Q: The target is an adhesin domain-containing protein from Flavobacteriaceae, possibly a single domain of it, and the binder is a nanobody.

Target sequence: MARNAIFYFFLLVSTCCFAQKAVEKSVYAKGVTLIDIDAQNVYKVSIKTHASNNVLITTVMDGEYQNEFINTIKEDGTTLYIGVENRPLFDKPNDKLSAHKVVAVALEVLVPAYKQVRIVGDYTQVYVEGKYDNLQISTGNEMVYMKNTFGNLIQARTRNGNIVVENSKGSFEAISKYGKVYKEKFKKGNTKFELNSLNGNIYIN

Starting nanobody: QVQLQESGGGLVQAGGSLRLSCAASGSSSTPNYMGWYRQAPGKQREFVAISLGRSTIDAGSVKGRFTISRDNAKNTVYLQMNSLEPEDTAVYYCNVGVGLPDYWGQGTQVTVSA

Predicted complex (target, then binder):
């Protein structure tokens, strides 16, 4: 008589509401020359330019973790600082399952065209569109994806993440110390791109 | 508002093949990118492959074995997984960028037995 060993995986059917919370803020930025984004606590930054003097900041948080993070927005001189910080209370260090979903915050930033922008992260994917004066992006382990991106000087640096530029015009200085650089033919333009990675690949399409 | 329908996971012997698919509905805009991540037990979620506007990018660990493709008319991304190894065992998540935020699928289990 064959014995059936049935492993019952109790699928915990959680009726957990995955409602995303979006917090929107608008900052009049006519006098702002640099927008400085600290992206260390977010899994993705999307930045685009628009025809307005305002910086529009949308912070999207997973409903399960929305109470663990707060926006920081500070204007100091001509610099606008944008970031997300951990709330210092109610940390649950022993919840390893929840810790695997720690990357639950994304930023969307709409900035006036032709501003200076700096973005610094590590495990942050960076998506860029639009027209800038200078743009500096540093992230460690996630991709930088620039589509339809133009300006005076655009710099992107990763450690392990790939750098991808699509549908762009300009001159390209691209170096990956231990990765590969793939260049398709590209059209002449006024934008200077300086792209650097330690281990990531660089794709110029 | 974007809904993702993942399919194609399952149990397969080492050396076998599976094809994952993920259909995105509820948006009139073509996604900026569609791709796949995976998470093995006790490990961080890791990048597998992504289809961008004009490029596809895959992780070095799956290069030559996995092929990503995309049907823009159906807003569907596919991951053809060949020469599967036990180390490929993971939950595979669809990731879709239309704007912000990214949309994530519920995940589909892929199990590769020795």
């Amino acid at each position: 008589m064959a014995r059936n060993a049935i492993f019952y995986f109790f699928l915990l059917v959680s009726t957990c509401c995955f409602a995303q919370k979006a917090v929107e803020k608008s900052v009049y930025a006519k006098g702002v020359t640099l927008i400085d984004i600290d992206a260390q606590n977010v899994y993705k930054v999307s930045i685009k330019t628009h025809a307005s003097n305002n910086v529009l900041i949308t912070t999207v948080m997973d409903g399960e973790y929305q109470n663990e993070f707060i926006n920081t927005i500070k204007e100091d001189g001509t610099t606008l600082y944008i970031g997300v910080e951990n709330r210092p209370l109610f940390d649950k260090p022993n919840d390893k399952l929840s810790a695997h979903k720690v990357v639950a915050v994304a930023l969307e930033v709409l900035v006036p065209a032709y501003k200076q922008v700096r973005i610094v992260g590590d495990y942050t994917q960076v998506y860029v569109e639009g027209k800038y004066d200078n743009l500096q992006i540093s992230t460690g382990n996630e991709m930088v994806y620039m589509k339809n991106t133009f300006g005076n000087l655009i710099q992107a640096r990763t450690r392990n993440g790939n750098i991808v530029v699509e549908n762009s015009k300009g001159s390209f200085e691209a170096i990956s110390k231990y990765g590969k650089v793939y260049k398709e033919k590209f059209k002449k333009g006024n934008t200077k791109f300086e792209l650097n990675s330690l281990n990531g690949n660089i794709y110029i399409n | 508002q974007v809904q993702l329908q993942e399919s194609g996971g399952g149990l397969v012997q080492a050396g076998g093949s599976l094809r994952l698919s993920c259909a995105a509905s509820g948006s009139s805009s073509t996604p900026n990118y569609m791709g796949w991540y995976r998470q093995a037990p006790g490990k961080q979620r890791e990048f597998v492959a992504i289809s961008l506007g004009r490029s596809t990018i895959d992780a070095g660990s799956v290069k030559g074995r996995f092929t990503i493709s995309r049907d823009n008319a159906k807003n569907t991304v596919y991951l053809q997984m060949n020469s599967l190894e036990p180390e490929d065992t993971a939950v595979y998540y669809c990731n879709v960028g239309v704007g912000l935020p990214d949309y994530w699928g519920q995940g589909t289990q892929v199990t590769v037995s020795a």

How does this design sit?

A: It rests mainly on the target's β-strands. In CDR1, Tyr33 packs against target Tyr127 and Tyr145. In CDR2, Leu52 lies on target Tyr145 and Val164, and Ile57 on Tyr203. Binder residues 53 to 55 hydrogen-bond through backbone to target Glu166, Arg54 pairs with Glu184, and Ser55 also bonds to Asn205. In CDR3, Leu100 touches target Ser46, and Asp102 forms a salt bridge with Lys44. Numbering is sequential along each chain, not an antibody scheme.

All structures here are predictions, and the binding outcomes are computed from them, not measured.

Q: With that as the baseline, what do the nanobody mutations Leu52→Gln and Pro101→Ala do?

A: The mutant underperforms in silico. No reliable pose emerges. Pro101 has no steady contact to lose, so the polar replacement for Leu52 is a plausible cause, though the pair cannot be separated.

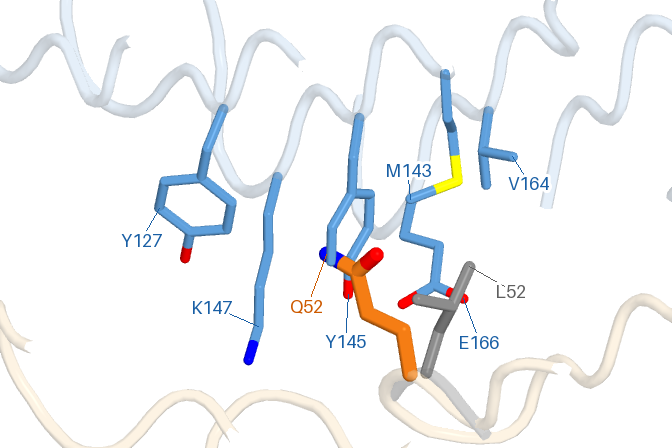
Leu52→Gln laid onto the earlier pose near target Tyr145 and Val164, with the old side chain gray, the new one orange and target residues blue. Each close-up shows one of several predicted models, with close polar atoms joined by dashes; the description keeps to bonds found in a majority of the models.

Q: What about Tyr33→Phe with Arg54→Tyr?

A: Computed binding goes down, and the placement is uncertain. Phenylalanine keeps a ring for the target's tyrosines but drops the hydroxyl, while Tyr54 lacks the charge to pair with target Glu184. Either could matter.

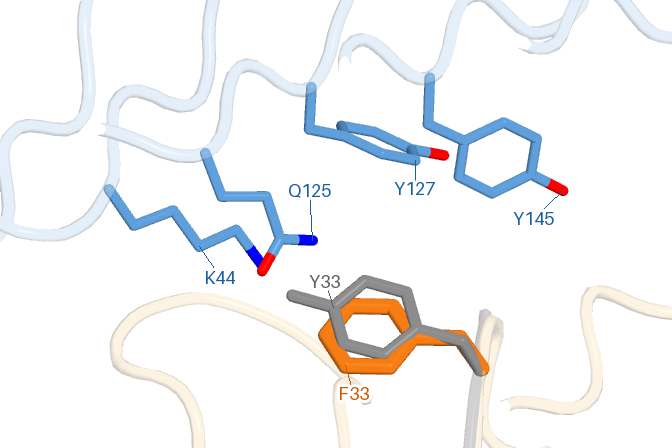
Tyr33→Phe overlaid on the earlier pose, with target Tyr127 and Tyr145.

Q: And Gly53→Glu with Ser55→Trp, both in CDR2?

A: This mutant is predicted to bind far better and becomes the baseline. Glu53 gains a salt bridge to target Lys147, despite lying near the like-charged Glu166. Trp55 spreads over target Glu166, Tyr182, Glu184, Tyr203 and Asn205, keeping the hydrogen bond to Asn205. Its broad ring probably covers surface that serine leaves exposed, but the two mutations share the credit.

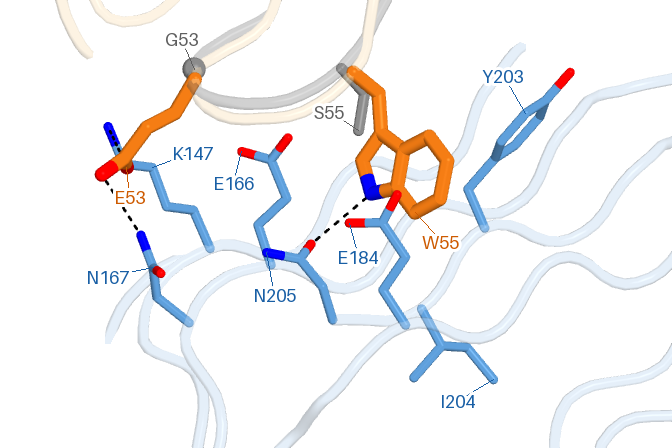
Ser55→Trp and Gly53→Glu beside target Lys147, Glu166, Tyr203 and Asn205.

Q: How does Asp102→Gly fare alone?

A: It is expected to reduce affinity sharply. Asp102 packs against target Lys44 and pairs with its charge, whereas glycine only grazes Glu108. Binder Asn32 also loses its hydrogen bond to target Lys147. The salt bridge looks like an anchor for CDR3, although glycine may also loosen the loop.

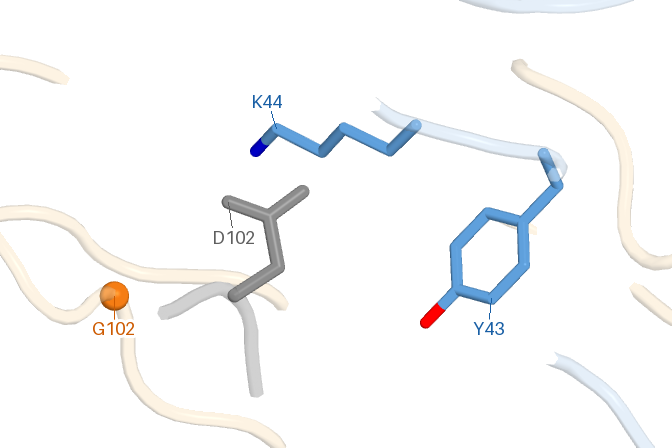
Asp102→Gly next to target Tyr43 and Lys44.

Q: What happens with Asn32→Ser and Leu100→Tyr?

A: The pair is predicted to bind worse. Ser32 keeps the hydrogen bond to target Lys147 but loses the one to Tyr127. Tyr100 gives up target Ser46, still packs on Glu108 and Leu110, and bonds to Thr58 and the Glu108 backbone. With gains as well as losses, the contacts do not clearly explain the decline.

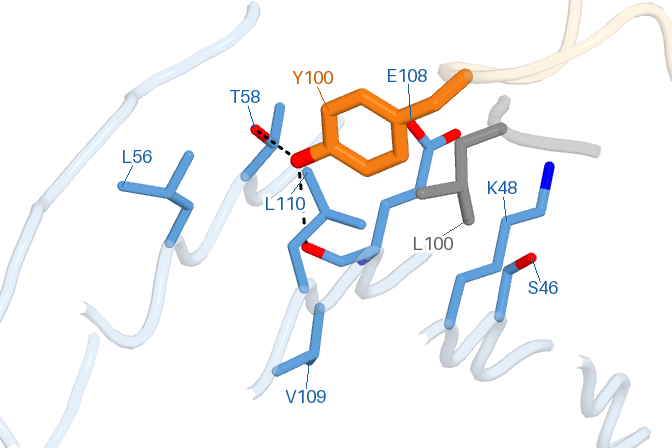
Leu100→Tyr among target Ser46, Thr58, Glu108 and Leu110.

Q: And Leu52→Phe with Glu53→Ser?

A: Computed binding drops steeply. Phe52 still packs on target Tyr145 and Val164, but Ser53 trades the Lys147 salt bridge for a hydrogen bond to Asn205. The nanobody shifts, and its Tyr33 loses target Lys44 and Tyr127. The missing charge, the bulkier ring or both may be responsible.

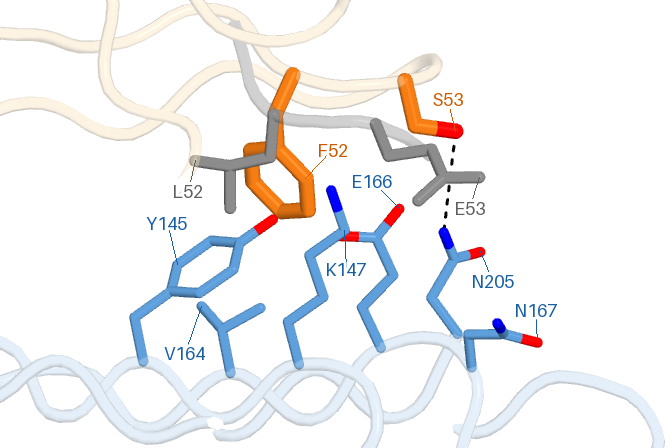
Leu52→Phe and Glu53→Ser with target Tyr145, Lys147, Val164 and Asn205.

Q: What comes of Thr30→Ser, Tyr33→Arg and Asp102→Glu?

A: The mutant outperforms the baseline in silico, and all three mutations carry forward. The longer Glu102 keeps the salt bridge to target Lys44 and adds a hydrogen bond to Tyr43. Arg33 still packs on target Tyr127 and Tyr145, as arginine's flat, charged tip often does on aromatic rings, though it swaps a hydrogen bond to Lys44 for a nearby like charge. Position 30 has no steady contact either way. No single mutation can claim the gain.

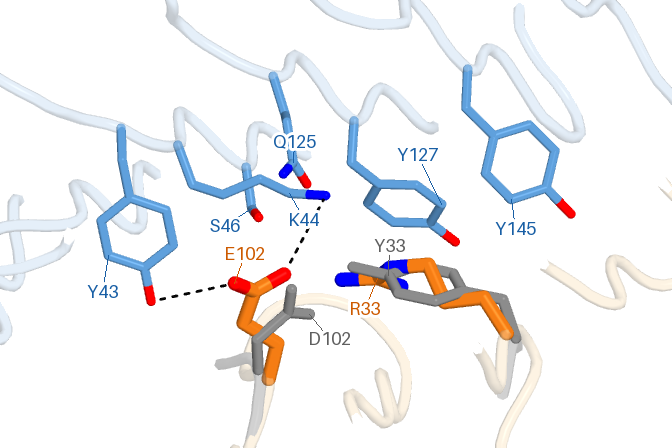
Tyr33→Arg and Asp102→Glu with target Tyr43, Lys44, Tyr127 and Tyr145.

Q: How about Arg33→Phe, Trp55→Ser and Glu102→Ser?

A: Together they are expected to reduce affinity greatly. The complex has no dependable arrangement. The serines remove both the large CDR2 ring and the acid facing target Lys44, which could obscure any effect of Phe33.

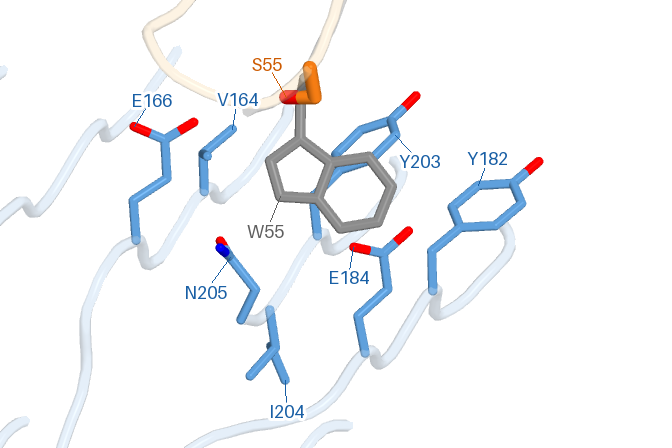
Trp55→Ser laid onto the earlier pose, near target Glu166, Tyr182 and Tyr203.

Q: What do Asn32→Gln and Pro101→Asn do?

A: The mutant is predicted to bind much worse. Asn32's hydrogen bond to target Tyr127 goes, as does Pro101's light touch on Glu108. Neither replacement finds a steady partner, and the pose moves. Glutamine may be too long here, or proline may be needed to shape CDR3.

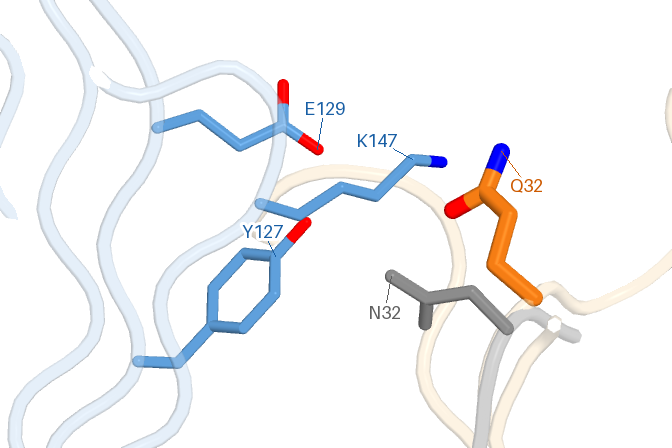
Asn32→Gln near target Tyr127, Glu129 and Lys147.

Q: And Glu53→Arg with Trp55→Leu?

A: Computed binding falls a long way, with no trustworthy pose. On the baseline structure, arginine would put a positive charge by target Lys147, and leucine could neither cover tryptophan's area nor hydrogen-bond through its side chain.

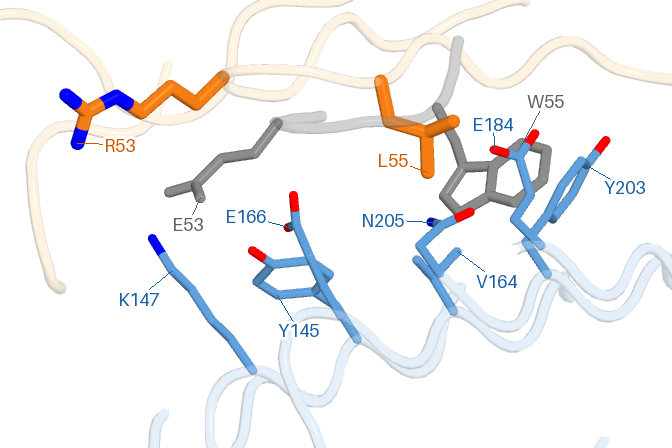
Trp55→Leu and Glu53→Arg overlaid on the earlier pose, with target Lys147, Glu166 and Tyr203.

Q: What about Glu53→Lys, Leu100→His and Pro101→Gly?

A: This combination underperforms heavily in silico. None of the new residues holds a steady contact, so the bridge to target Lys147 and Leu100's packing on Ser46, Ile47, Glu108 and Leu110 disappear. The nanobody moves, bringing its framework Gln44 and Arg45 onto target Tyr43. Charge reversal and a looser CDR3 could both contribute.

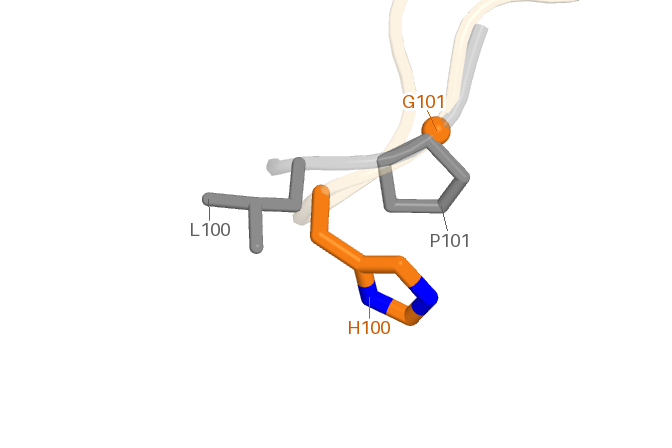
Leu100→His and Pro101→Gly, with the old binder laid onto the new pose and no target residue close enough to draw.

Q: How do Arg33→Tyr, Trp55→Ser and Pro101→Ser turn out?

A: They are expected to weaken affinity substantially. The nanobody cannot be placed with confidence. Tyr33 is present in earlier well-defined complexes, so losing the tryptophan or the proline seems the likelier cause.

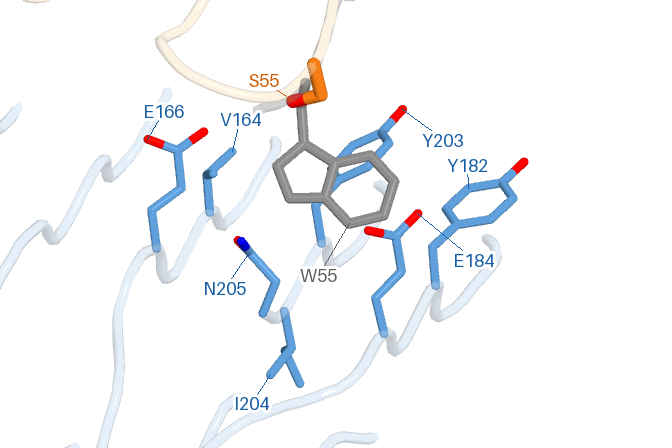
Trp55→Ser superposed on the earlier pose, beside target Glu184, Tyr203 and Asn205.

Q: And Arg33→Tyr, Ile50→Tyr and Trp55→Phe?

A: Much worse binding is predicted, again without a clear pose. Phe55 is aromatic but smaller than tryptophan and lacks its ring NH. In CDR2, Ile50 only brushes target Met143, yet a tyrosine there might crowd the interface. Their effects remain entangled.

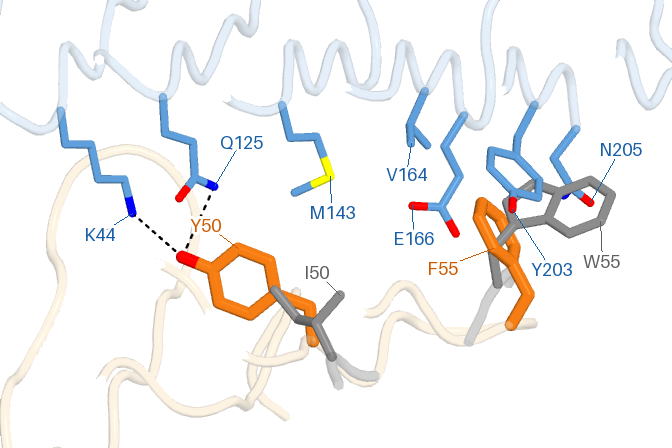
Trp55→Phe and Ile50→Tyr with target Met143, Glu166, Tyr203 and Asn205.

Q: What does Asn32→Asp do alone?

A: Computed binding goes up, making this the new baseline. The residue exchanges its hydrogen bond to target Tyr127 for a salt bridge to Lys147, which binder Glu53 also engages. Aspartate is nearly the same shape as asparagine, so the gain probably comes from charge, with attraction to the lysine outweighing repulsion from target Glu129.

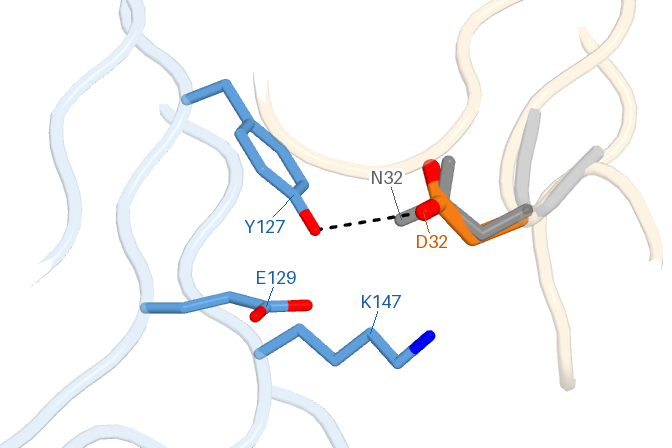
Asn32→Asp beside target Tyr127, Glu129 and Lys147.

Q: What about Arg33→Pro, Gly99→Asn and Pro101→Arg?

A: The mutant underperforms in silico. Pro33 keeps target Tyr127 but loses Tyr145, and Asn99 skims Lys48 where glycine skims Tyr127. Arg101 gains a salt bridge to target Glu108, while binder Trp104 loses its hydrogen bond to target Tyr43. Moving prolines and replacing a glycine may strain the loops more than the new bridge repays.

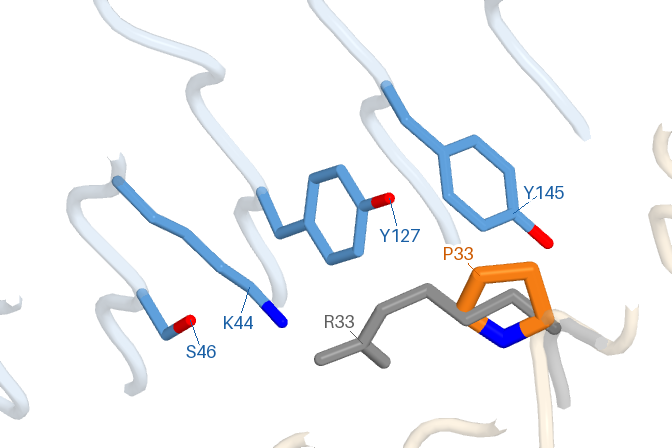
Arg33→Pro near target Lys44, Tyr127 and Tyr145.

Q: And Arg54→Lys with Leu100→Gln?

A: These are expected to reduce affinity. Lys54 preserves the salt bridge to target Glu184 but not the backbone hydrogen bond to Glu166. Leu100 packs across target Ser46, Ile47, Lys48 and Leu110, whereas glutamine makes only glancing contact with Lys48 and Glu129, and the pose shifts. Lost nonpolar packing is a plausible cause, though it is not isolated.

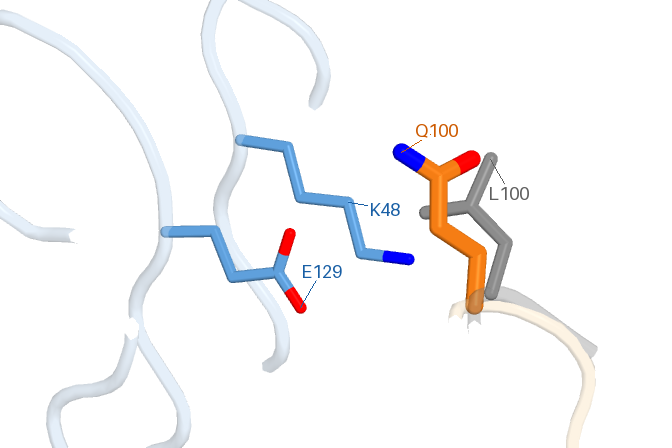
Leu100→Gln near target Lys48 and Glu129, with the old binder laid onto the new pose.

Q: How does Leu52→Gln fare by itself?

A: It is predicted to bind far worse. Leucine sits on target Met143, Tyr145 and Val164, while glutamine offers just a hydrogen bond to Tyr145. The nanobody slides, and its Arg33 leaves target Tyr127. This single mutation suggests that a polar amide is a poor substitute on that hydrophobic patch.

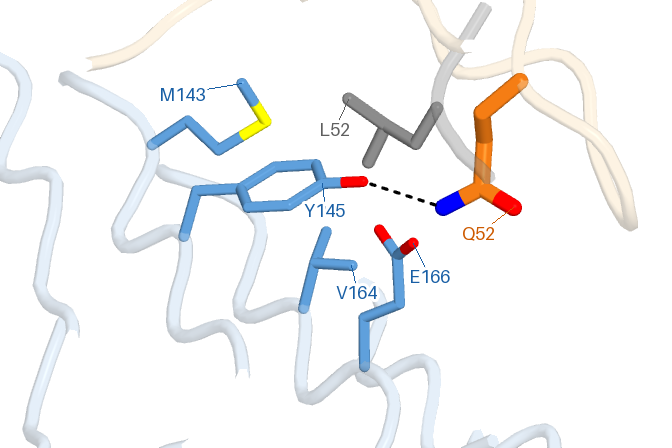
Leu52→Gln against target Met143, Tyr145 and Val164.

Q: And Asp32→Met with Leu52→Lys?

A: Computed binding goes down sharply, and no convincing pose forms. Methionine cannot form a salt bridge with target Lys147, and lysine would bring a charge onto the hydrophobic patch. Both probably hurt.

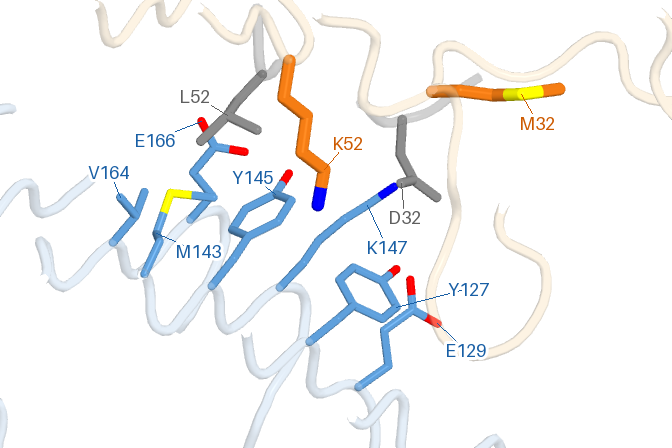
Leu52→Lys and Asp32→Met laid onto the earlier pose, with target Met143, Tyr145, Lys147 and Val164.

Q: Which design is best overall?

A: The one carrying Thr30→Ser, Asn32→Asp, Tyr33→Arg, Gly53→Glu, Ser55→Trp and Asp102→Glu. It is predicted to bind far better than the start, with a confidently modelled interface.

Its sequence: QVQLQESGGGLVQAGGSLRLSCAASGSSSSPDRMGWYRQAPGKQREFVAISLERWTIDAGSVKGRFTISRDNAKNTVYLQMNSLEPEDTAVYYCNVGVGLPEYWGQGTQVTVSA

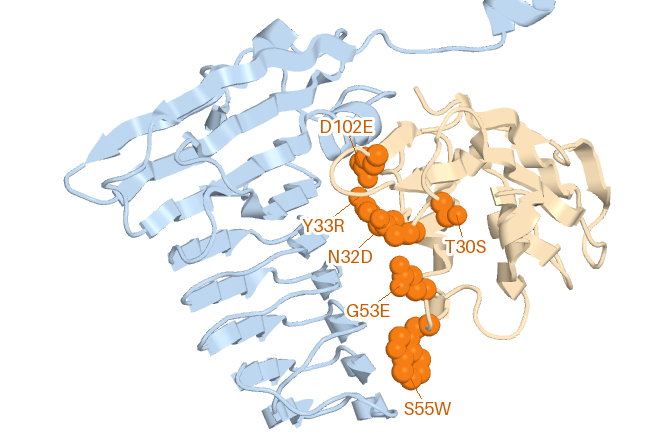
The whole final complex, with the target pale blue, the binder pale orange and side chains that differ from the start as orange spheres.

Q: What does this target want from a binder?

A: The predictions favor acids facing its lysines: binder Asp32 and Glu53 at target Lys147, and Glu102 at Lys44. Between those sites, binder Arg33 packs on target Tyr127 and Tyr145, as tyrosine also can.

They also favor leucine at binder position 52 on target Met143, Tyr145 and Val164, and at position 100 along Ser46 to Lys48 and Leu110. At position 55 they favor tryptophan, covering target Glu166, Tyr182, Glu184 and Tyr203, with binder Arg54 beside it pairing with Glu184.

The changes to avoid are stripping those acids, putting a positive charge at 53, making the leucines polar, shrinking Trp55 and replacing Pro101. The evidence is firmest at positions 32, 52 and 102, where single mutations isolate the effect. Elsewhere it rests on mutations made together.